# Side-chain changes in a nanobody against Neorickettsia DnaK suppressor protein

## The starting design

The starting design was a nanobody (VHH) modelled against the N-terminal loop and a nearby helix of the DnaK suppressor protein from Neorickettsia. All structures and effects on binding are model predictions, untested by experiment. Residues are numbered sequentially along each chain, not by an antibody scheme.

Target sequence: MAFFFFYPMSSDDIKNAEYMGERMLAYFHEKLIGLRNAIVNQGKVVKDVLSKCANSYEADDIIMSAQKRNSLLSEIDEALERMEQGVYGYCEETGDEIGFGRLDLEPTARYCVDVQERLDKKNRFLRSPGSVNSEEG

Starting nanobody: QVQLVESGGGLVQAGGSLRLSCAASGSIFNLLVMGWYRQAPGKERELVAAIHLGISLTYYADSVKGRFTISRDNAKNTVYLQMNSLKPEDTAVYYCAAREVNSEELYWGQGTQVTVSS

The two are predicted to dock like this:
Amino acid sequence: MAFFFFYPMSSDDIKNAEYMGERMLAYFHEKLIGLRNAIVNQGKVVKDVLSKCANSYEADDIIMSAQKRNSLLSEIDEALERMEQGVYGYCEETGDEIGFGRLDLEPTARYCVDVQERLDKKNRFLRSPGSVNSEEG
Amino acid sequence: QVQLVESGGGLVQAGGSLRLSCAASGSIFNLLVMGWYRQAPGKERELVAAIHLGISLTYYADSVKGRFTISRDNAKNTVYLQMNSLKPEDTAVYYCAAREVNSEELYWGQGTQVTVSS
Repeated sequence: MAFFFFYPMSSDDIKNAEYMGERMLAYFHEKLIGLRNAIVNQGKVVKDVLSKCANSYEADDIIMSAQKRNSLLSEIDEALERMEQGVYGYCEETGDEIGFGRLDLEPTARYCVDVQERLDKKNRFLRSPGSVNSEEG
Repeated sequence: QVQLVESGGGLVQAGGSLRLSCAASGSIFNLLVMGWYRQAPGKERELVAAIHLGISLTYYADSVKGRFTISRDNAKNTVYLQMNSLKPEDTAVYYCAAREVNSEELYWGQGTQVTVSS
């Protein structure tokens, strides 16, 4: 096959490939790096804008956006680490396949949908009455 | 912007070996693939070998399989093409090429001449 190395792959090309085989890993690797680059480029623009800001109110909004971008970068870097460790694409709780479709929409996902929904419900319950503001890293 | 600099070309007898190098510099963090094309006089440019920079994946044209090996230096953004058992039909200008993430555009080196005499 003349080669997808020098041509970006589509999801249709890959969805039926061996689950987390070389082709599927190459697809998701490119997707993750692309997201990382987009976030880094936003950060460069934000730093340039921030250096020109004289008003603390505008700077505060810009700084909070930077913290969110850093969190997203961390998630992407952790997904790339899972790829290096050979465990990308498998649920961290059950070991089941997360699935191509879910990862195509959310390539940093760590859990199958049902596990993620259970964790999300547990988190809302723990924040219910009397909860204090606390952030988990 | 990425710059590619090839080296290692030259004149060699049939059956001999050469090692080509391609060093990438500039805004290199987005490079995904590097590889080698060649173009002989009167022929179309053809892909010879390629290496994925993020996962262990390589490609070789059938005409060079078993004779050529592409590799990279983990500490440098340098890709090598080890060419063994060279034949006169390997005579060509060899071009380094690179692709960035999510780009259809290729970066090209200036090319290095490889001449294999019979």

The target's loop presented a run of aromatic residues. Its Phe6 lay against the binder's Val33, Tyr37, Leu47, Ala50, Ala97, Arg99 and Leu106, while its Phe5 met Val33 and the CDR2 residues Ala50, His52, Leu57 and Tyr59. Along the helix, the binder's Ile55 touched target Leu25 and Ala26, and Asn30 in CDR1 hydrogen-bonded to target Asn37. Arg99 in CDR3 linked the two regions, with a hydrogen bond to the backbone of target Phe5 and a salt bridge to target Glu30.

Each variant carried one change to the binder and was compared with the template, meaning the best design up to that point.

## Ile55 to Gln

Changing Ile55 to Gln in CDR2 was strongly disfavored by the calculation. The isoleucine had rested on Leu25 and Ala26 of the target helix, and with glutamine no reliable complex was obtained. A polar amide is probably a poor partner for this nonpolar patch.

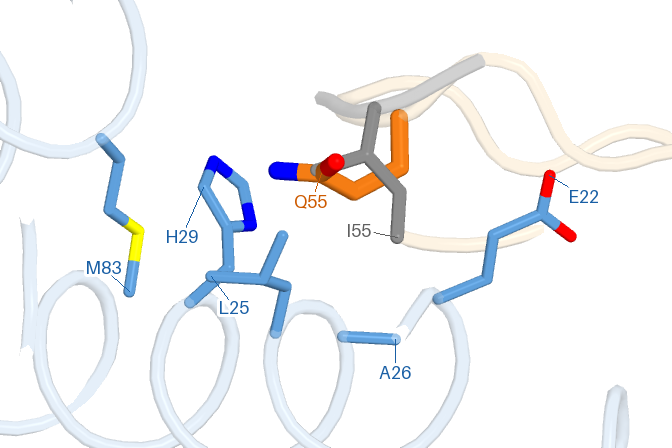
Ile55 to Gln near target Glu22, Leu25, Ala26, His29 and Met83, with the old side chain gray, the new one orange and target residues blue. Only one of the repeated predictions is pictured each time, with dashes for its possible hydrogen bonds; only those that persist from model to model count as bonds in the text.

## Ala98 to Met

The calculation disfavored Ala98 to Met in CDR3. Both side chains only grazed target Phe6, and the neighboring binder Arg99 gained a hydrogen bond to the Phe6 backbone. These contacts did not explain the result, although they showed that an added hydrogen bond need not mean a better design.

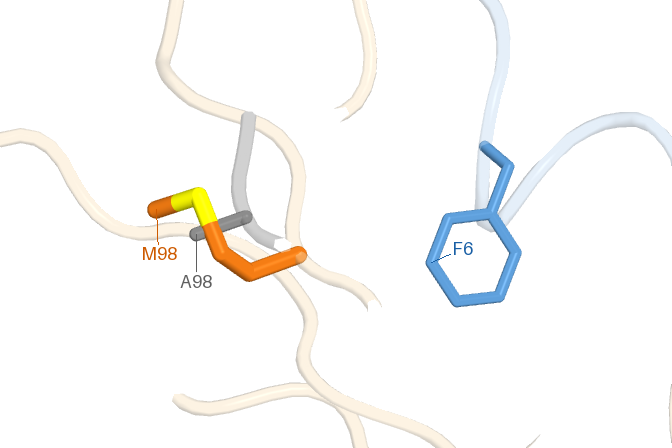
Ala98 to Met beside target Phe6.

## Ile28 to Thr

Ile28 to Thr, in CDR1, was heavily disfavored. The isoleucine had no consistent contact with the target, yet the variant could not be placed with confidence. No lost contact accounted for this; the side chain may instead help hold CDR1 in shape.

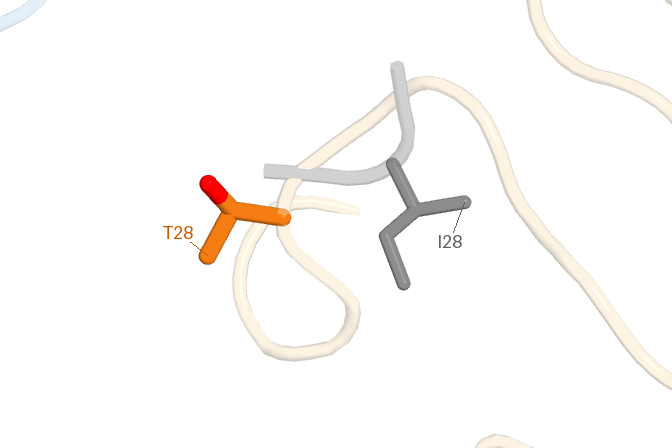
Ile28 to Thr, with the variant laid onto the earlier design's pose and no target residue close enough to be drawn.

## Val33 to Ile

Replacing Val33 with Ile in CDR1 was disfavored. Isoleucine lay against target Phe5 and Phe6 just as valine had, so its extra carbon found no new partner. The space beside the two rings may already have been filled.

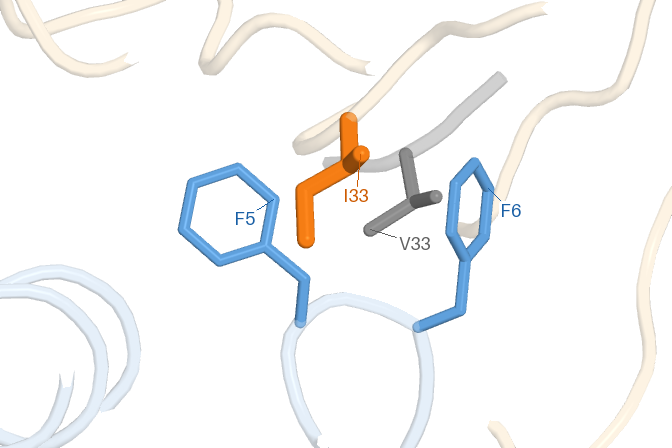
Val33 to Ile against target Phe5 and Phe6.

## Val33 to Leu

Val33 to Leu was disfavored by a wide margin. Where valine had fitted against target Phe5 and Phe6, leucine left the binding mode uncertain. Leucine is both larger than valine and branched farther from the backbone, which suggested that shape mattered here as well as nonpolar character.

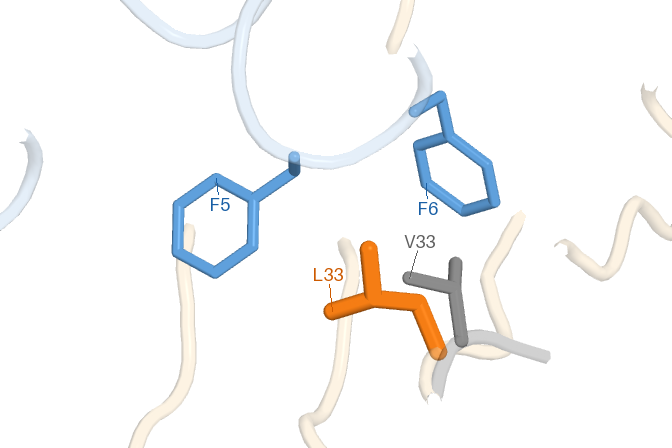
Val33 to Leu next to target Phe5 and Phe6.

## Leu32 to Ser

The calculation strongly disfavored Leu32 to Ser in CDR1. Leucine had leaned on target Glu30, and the serine variant gave no dependable pose. Although glutamate is charged, its methylene groups offer a packing surface, which a short polar side chain probably could not cover.

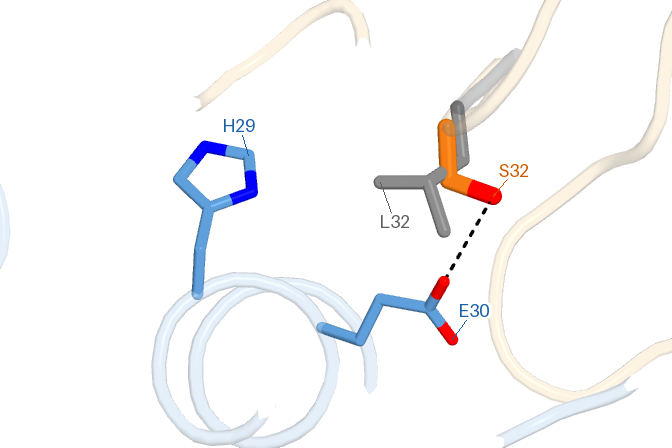
Leu32 to Ser near target His29 and Glu30.

## Glu104 to Asp

Glu104 to Asp, in CDR3, was neither favored nor disfavored. Glutamate had rested on target Pro8, whereas the shorter aspartate only brushed Tyr7 and Pro8. Binder Leu57 also lost contact with target Phe4. Neither loss appeared to matter much, and the template kept Glu104.

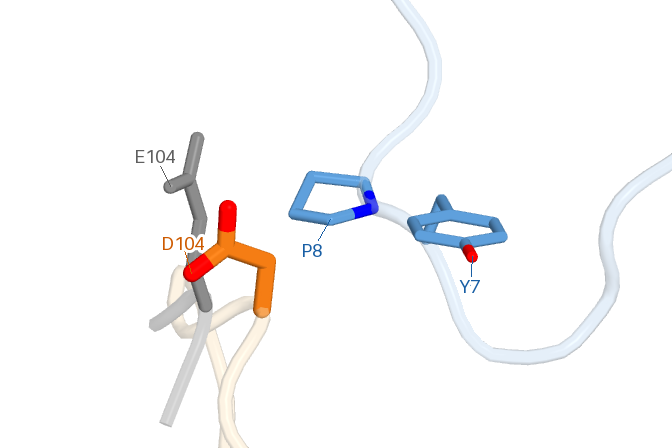
Glu104 to Asp beside target Tyr7 and Pro8.

## Val33 to Pro

With Val33 to Pro, the design was strongly disfavored. No credible complex replaced the one in which valine met target Phe5 and Phe6. Proline restricts the backbone and lacks an amide hydrogen, so it may have distorted the strand that supports this contact. Like isoleucine and leucine, it was nonpolar but apparently the wrong shape.

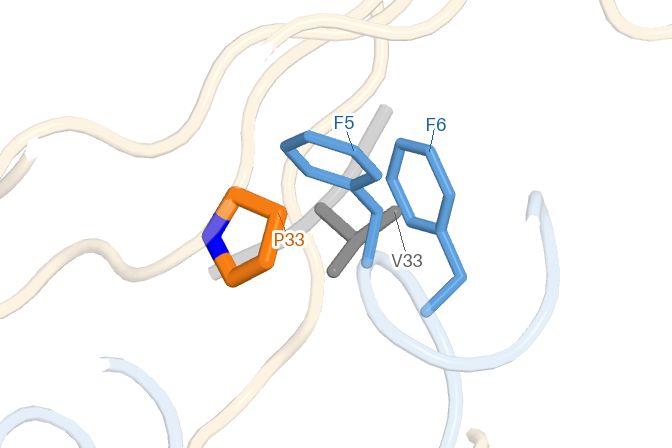
Val33 to Pro near target Phe5 and Phe6.

## Asn102 to Arg

The change of Asn102 to Arg in CDR3 was disfavored by the calculation. Asn102 had hydrogen-bonded through its backbone to target Glu30. Arginine might seem a natural partner for that acid, but the variant had no well-defined pose, so no salt bridge could be inferred.

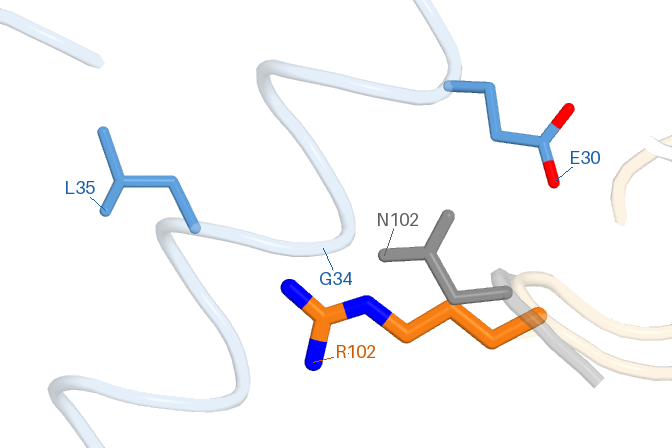
Asn102 to Arg near target Glu30, Gly34 and Leu35.

## Asn102 to Ser

Asn102 to Ser was sharply disfavored, and its placement on the target was again uncertain. In principle, serine and arginine can both make the backbone bond to target Glu30. That neither matched asparagine suggested an indirect role for its side chain, perhaps in stabilizing the CDR3 turn.

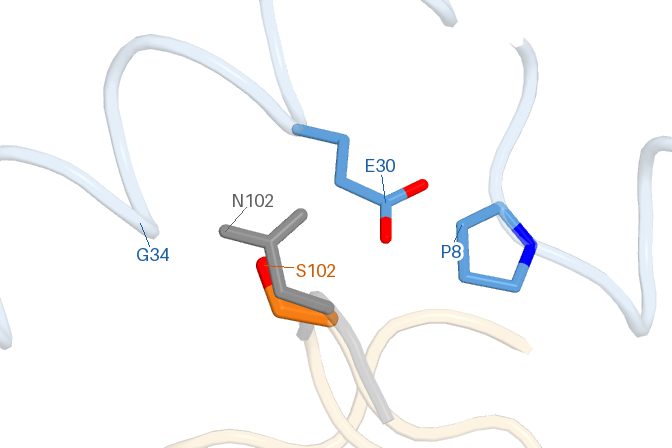
Asn102 to Ser near target Pro8, Glu30 and Gly34.

## Gly54 to Ala

The calculation weighed heavily against Gly54 to Ala in CDR2. Glycine had made only glancing contact with target His29, and adding a methyl group left no trustworthy pose. The loop may need a backbone conformation that glycine adopts most easily, or there may be little room beside the histidine.

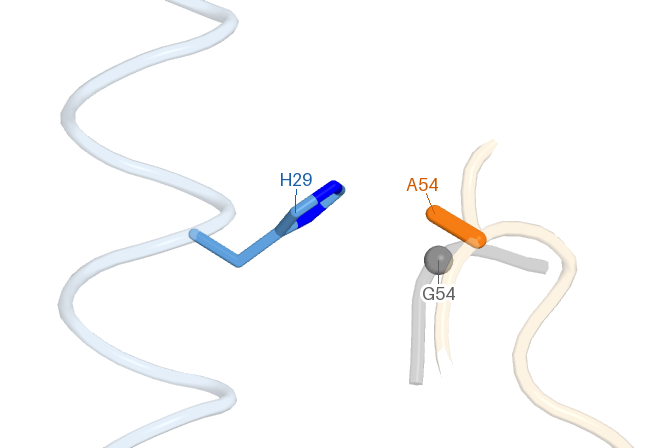
Gly54 to Ala beside target His29.

## Tyr59 to Arg

Tyr59 to Arg, in CDR2, was strongly favored by the calculation. Tyrosine had lain against target Phe3 and Phe5. Arginine kept both contacts, added packing and a hydrogen bond at Ala2, whose backbone it reached, and formed a salt bridge with target Glu22. Elsewhere, binder Ala50 gained contact with target Phe3, and binder Arg99 bonded to the backbone of Phe6.

The site seemed to suit a side chain with two characters: an aliphatic stem for the aromatic rings and a positive tip for the nearby acid. This variant became the template.

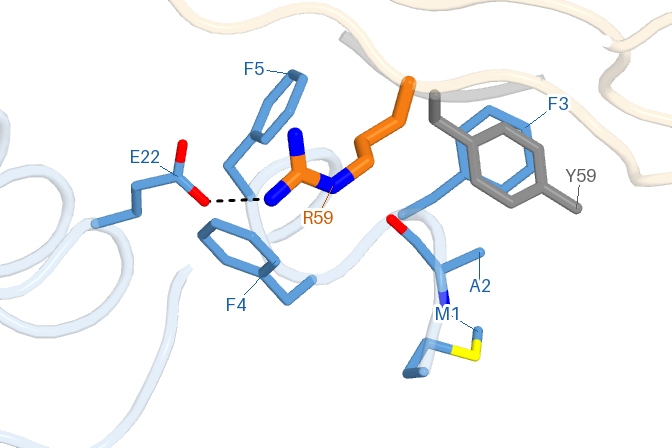
Tyr59 to Arg among target Met1, Ala2, Phe3, Phe4, Phe5 and Glu22.

## His52 to Tyr

On the Arg59 template, His52 to Tyr in CDR2 was disfavored. Histidine had touched target Phe5 and His29; tyrosine kept Phe5 but exchanged His29 for Ala26. Binder Phe29 gained contacts with target Asn37 and Val40, and Ala97 with Phe6. However, binder Ala50 and Arg59 both lost Phe3, and Ile55 lost Leu25. The larger ring may have shifted the nanobody, loosening CDR2 at a cost the new contacts did not repay.

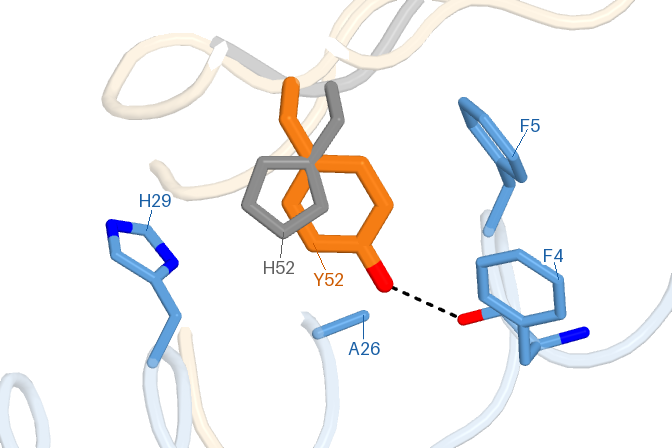
His52 to Tyr near target Phe4, Phe5, Ala26 and His29.

## Gly54 to Asp

Gly54 to Asp was strongly disfavored. Aspartate pressed on target His29, which glycine had only skimmed, and binder Arg59 and Ala97 gained contacts with Phe4 and Phe6, respectively. Three CDR2 contacts were lost: Ala50 with target Phe3, Ile55 with Leu25 and Leu57 with Phe4. Together with the alanine result, this suggested that even a small side chain at position 54 disturbs the seating of the loop.

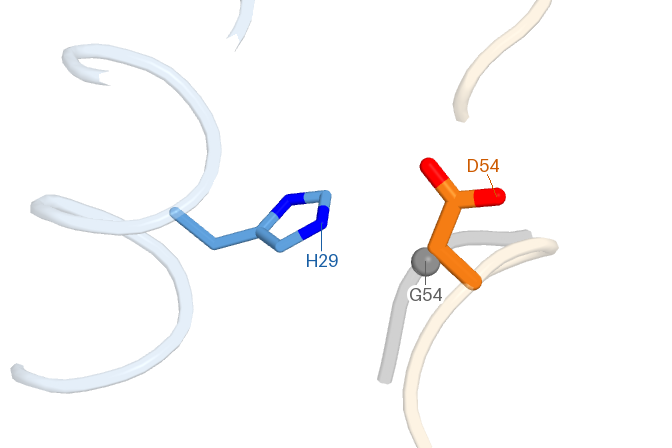
Gly54 to Asp beside target His29.

## Leu57 to Tyr

Exchanging Leu57 for Tyr in CDR2 was also disfavored by a large margin. Leucine had touched target Phe4, Phe5 and Glu22, and tyrosine retained only the last two. Binder Arg59 lost both its salt bridge to Glu22 and its packing on Ala2. Binder Ala50 lost Phe3, while Ala97 gained Phe6. The bulky ring probably interfered with the neighboring arginine's approach to the target.

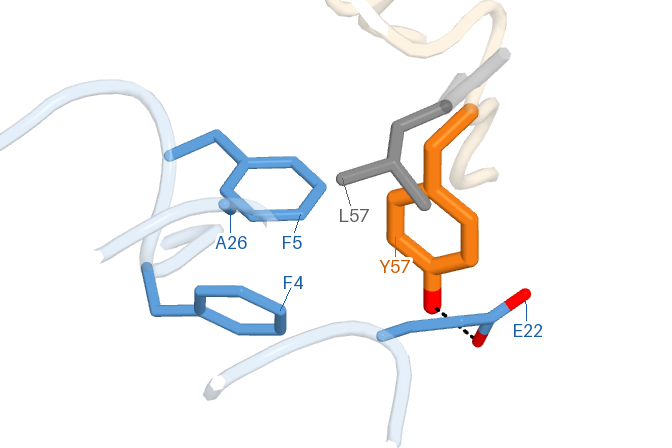
Leu57 to Tyr near target Phe4, Phe5, Glu22 and Ala26.

## Leu32 to Ile

The calculation favored Leu32 to Ile in CDR1. Isoleucine kept the contact with target Glu30 and also reached target Ile33. Binder Asn30 gained packing on target Asn37 and Val101 on Glu30, while Ile55 lost a contact with His29. Since leucine and isoleucine are the same size, the different branching probably gave a closer fit to the helix. Serine at this position had suggested that nonpolar bulk was needed, and this result implied that its shape counted too. Ile32 joined Arg59 in the template.

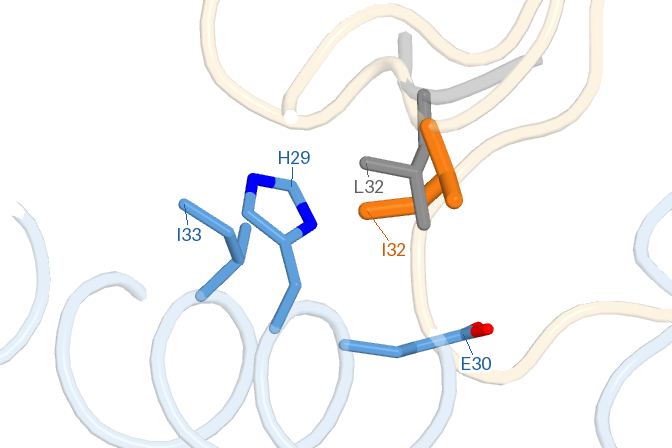
Leu32 to Ile near target His29, Glu30 and Ile33.

## Arg59 to Tyr

Returning Arg59 to Tyr on the Ile32 template was disfavored. Arginine had packed against target Ala2, Phe3 and Phe5 and paired with Glu22, whereas tyrosine touched Met1 and Phe5 and could form no salt bridge. Binder Leu47 and Ala50 lost target Phe3 and His52 lost Phe5, although Glu104 gained Tyr7. Arginine was thus preferred with either leucine or isoleucine at position 32, and it was retained.

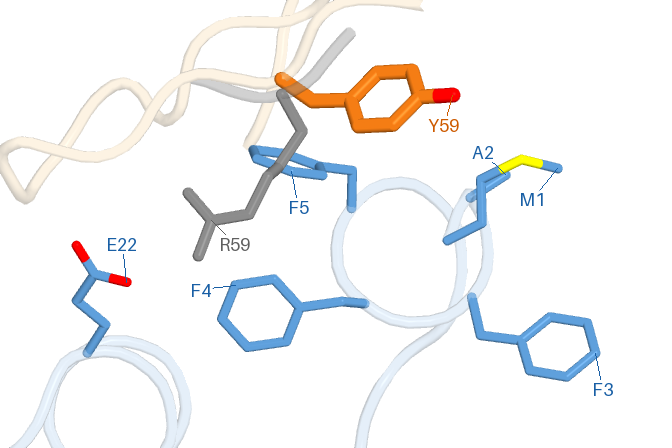
Arg59 to Tyr among target Met1, Ala2, Phe3, Phe4, Phe5 and Glu22.

## The final design

The best design carried two changes, Tyr59 to Arg and Leu32 to Ile. It was strongly favored over the starting nanobody, and its interface was predicted with confidence.

Final nanobody: QVQLVESGGGLVQAGGSLRLSCAASGSIFNLIVMGWYRQAPGKERELVAAIHLGISLTRYADSVKGRFTISRDNAKNTVYLQMNSLKPEDTAVYYCAAREVNSEELYWGQGTQVTVSS

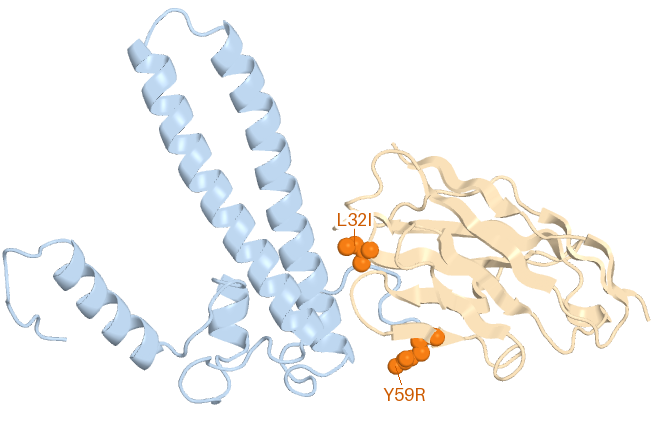
The whole final complex, with the target pale blue, the binder pale orange and the changed side chains, Ile32 and Arg59, as orange spheres.

## What the predictions favor against this target

The predictions favored a close nonpolar fit around the target's Phe3, Phe5 and Phe6. Binder Val33, Tyr37, Leu47, Ala50 and Leu106 surrounded Phe6, while His52, Leu57 and Arg59 helped cover Phe5. Of the residues tried, compact valine was best at position 33, histidine at 52 and leucine at 57.

Two binder arginines tied the target's loop to acids on its helix: Arg59 to Glu22 and Arg99 to Glu30. The preference for Arg59 was seen in both directions, whereas the role of Arg99, which was never changed, rested on its modelled contacts alone. The helix otherwise called for branched nonpolar side chains, with binder Ile55 against target Leu25, Ala26 and Met83, and binder Ile32 against target Glu30 and Ile33.

The calculation argued against polar replacements at binder positions 32 and 55, added bulk at 33, 52, 57 and 98, and proline at 33. It also favored keeping Ile28, Gly54 and Asn102, which had little or no side-chain contact with the target but may shape the loops. Only Glu104, at the edge of the interface, accepted a change with no clear effect on predicted binding.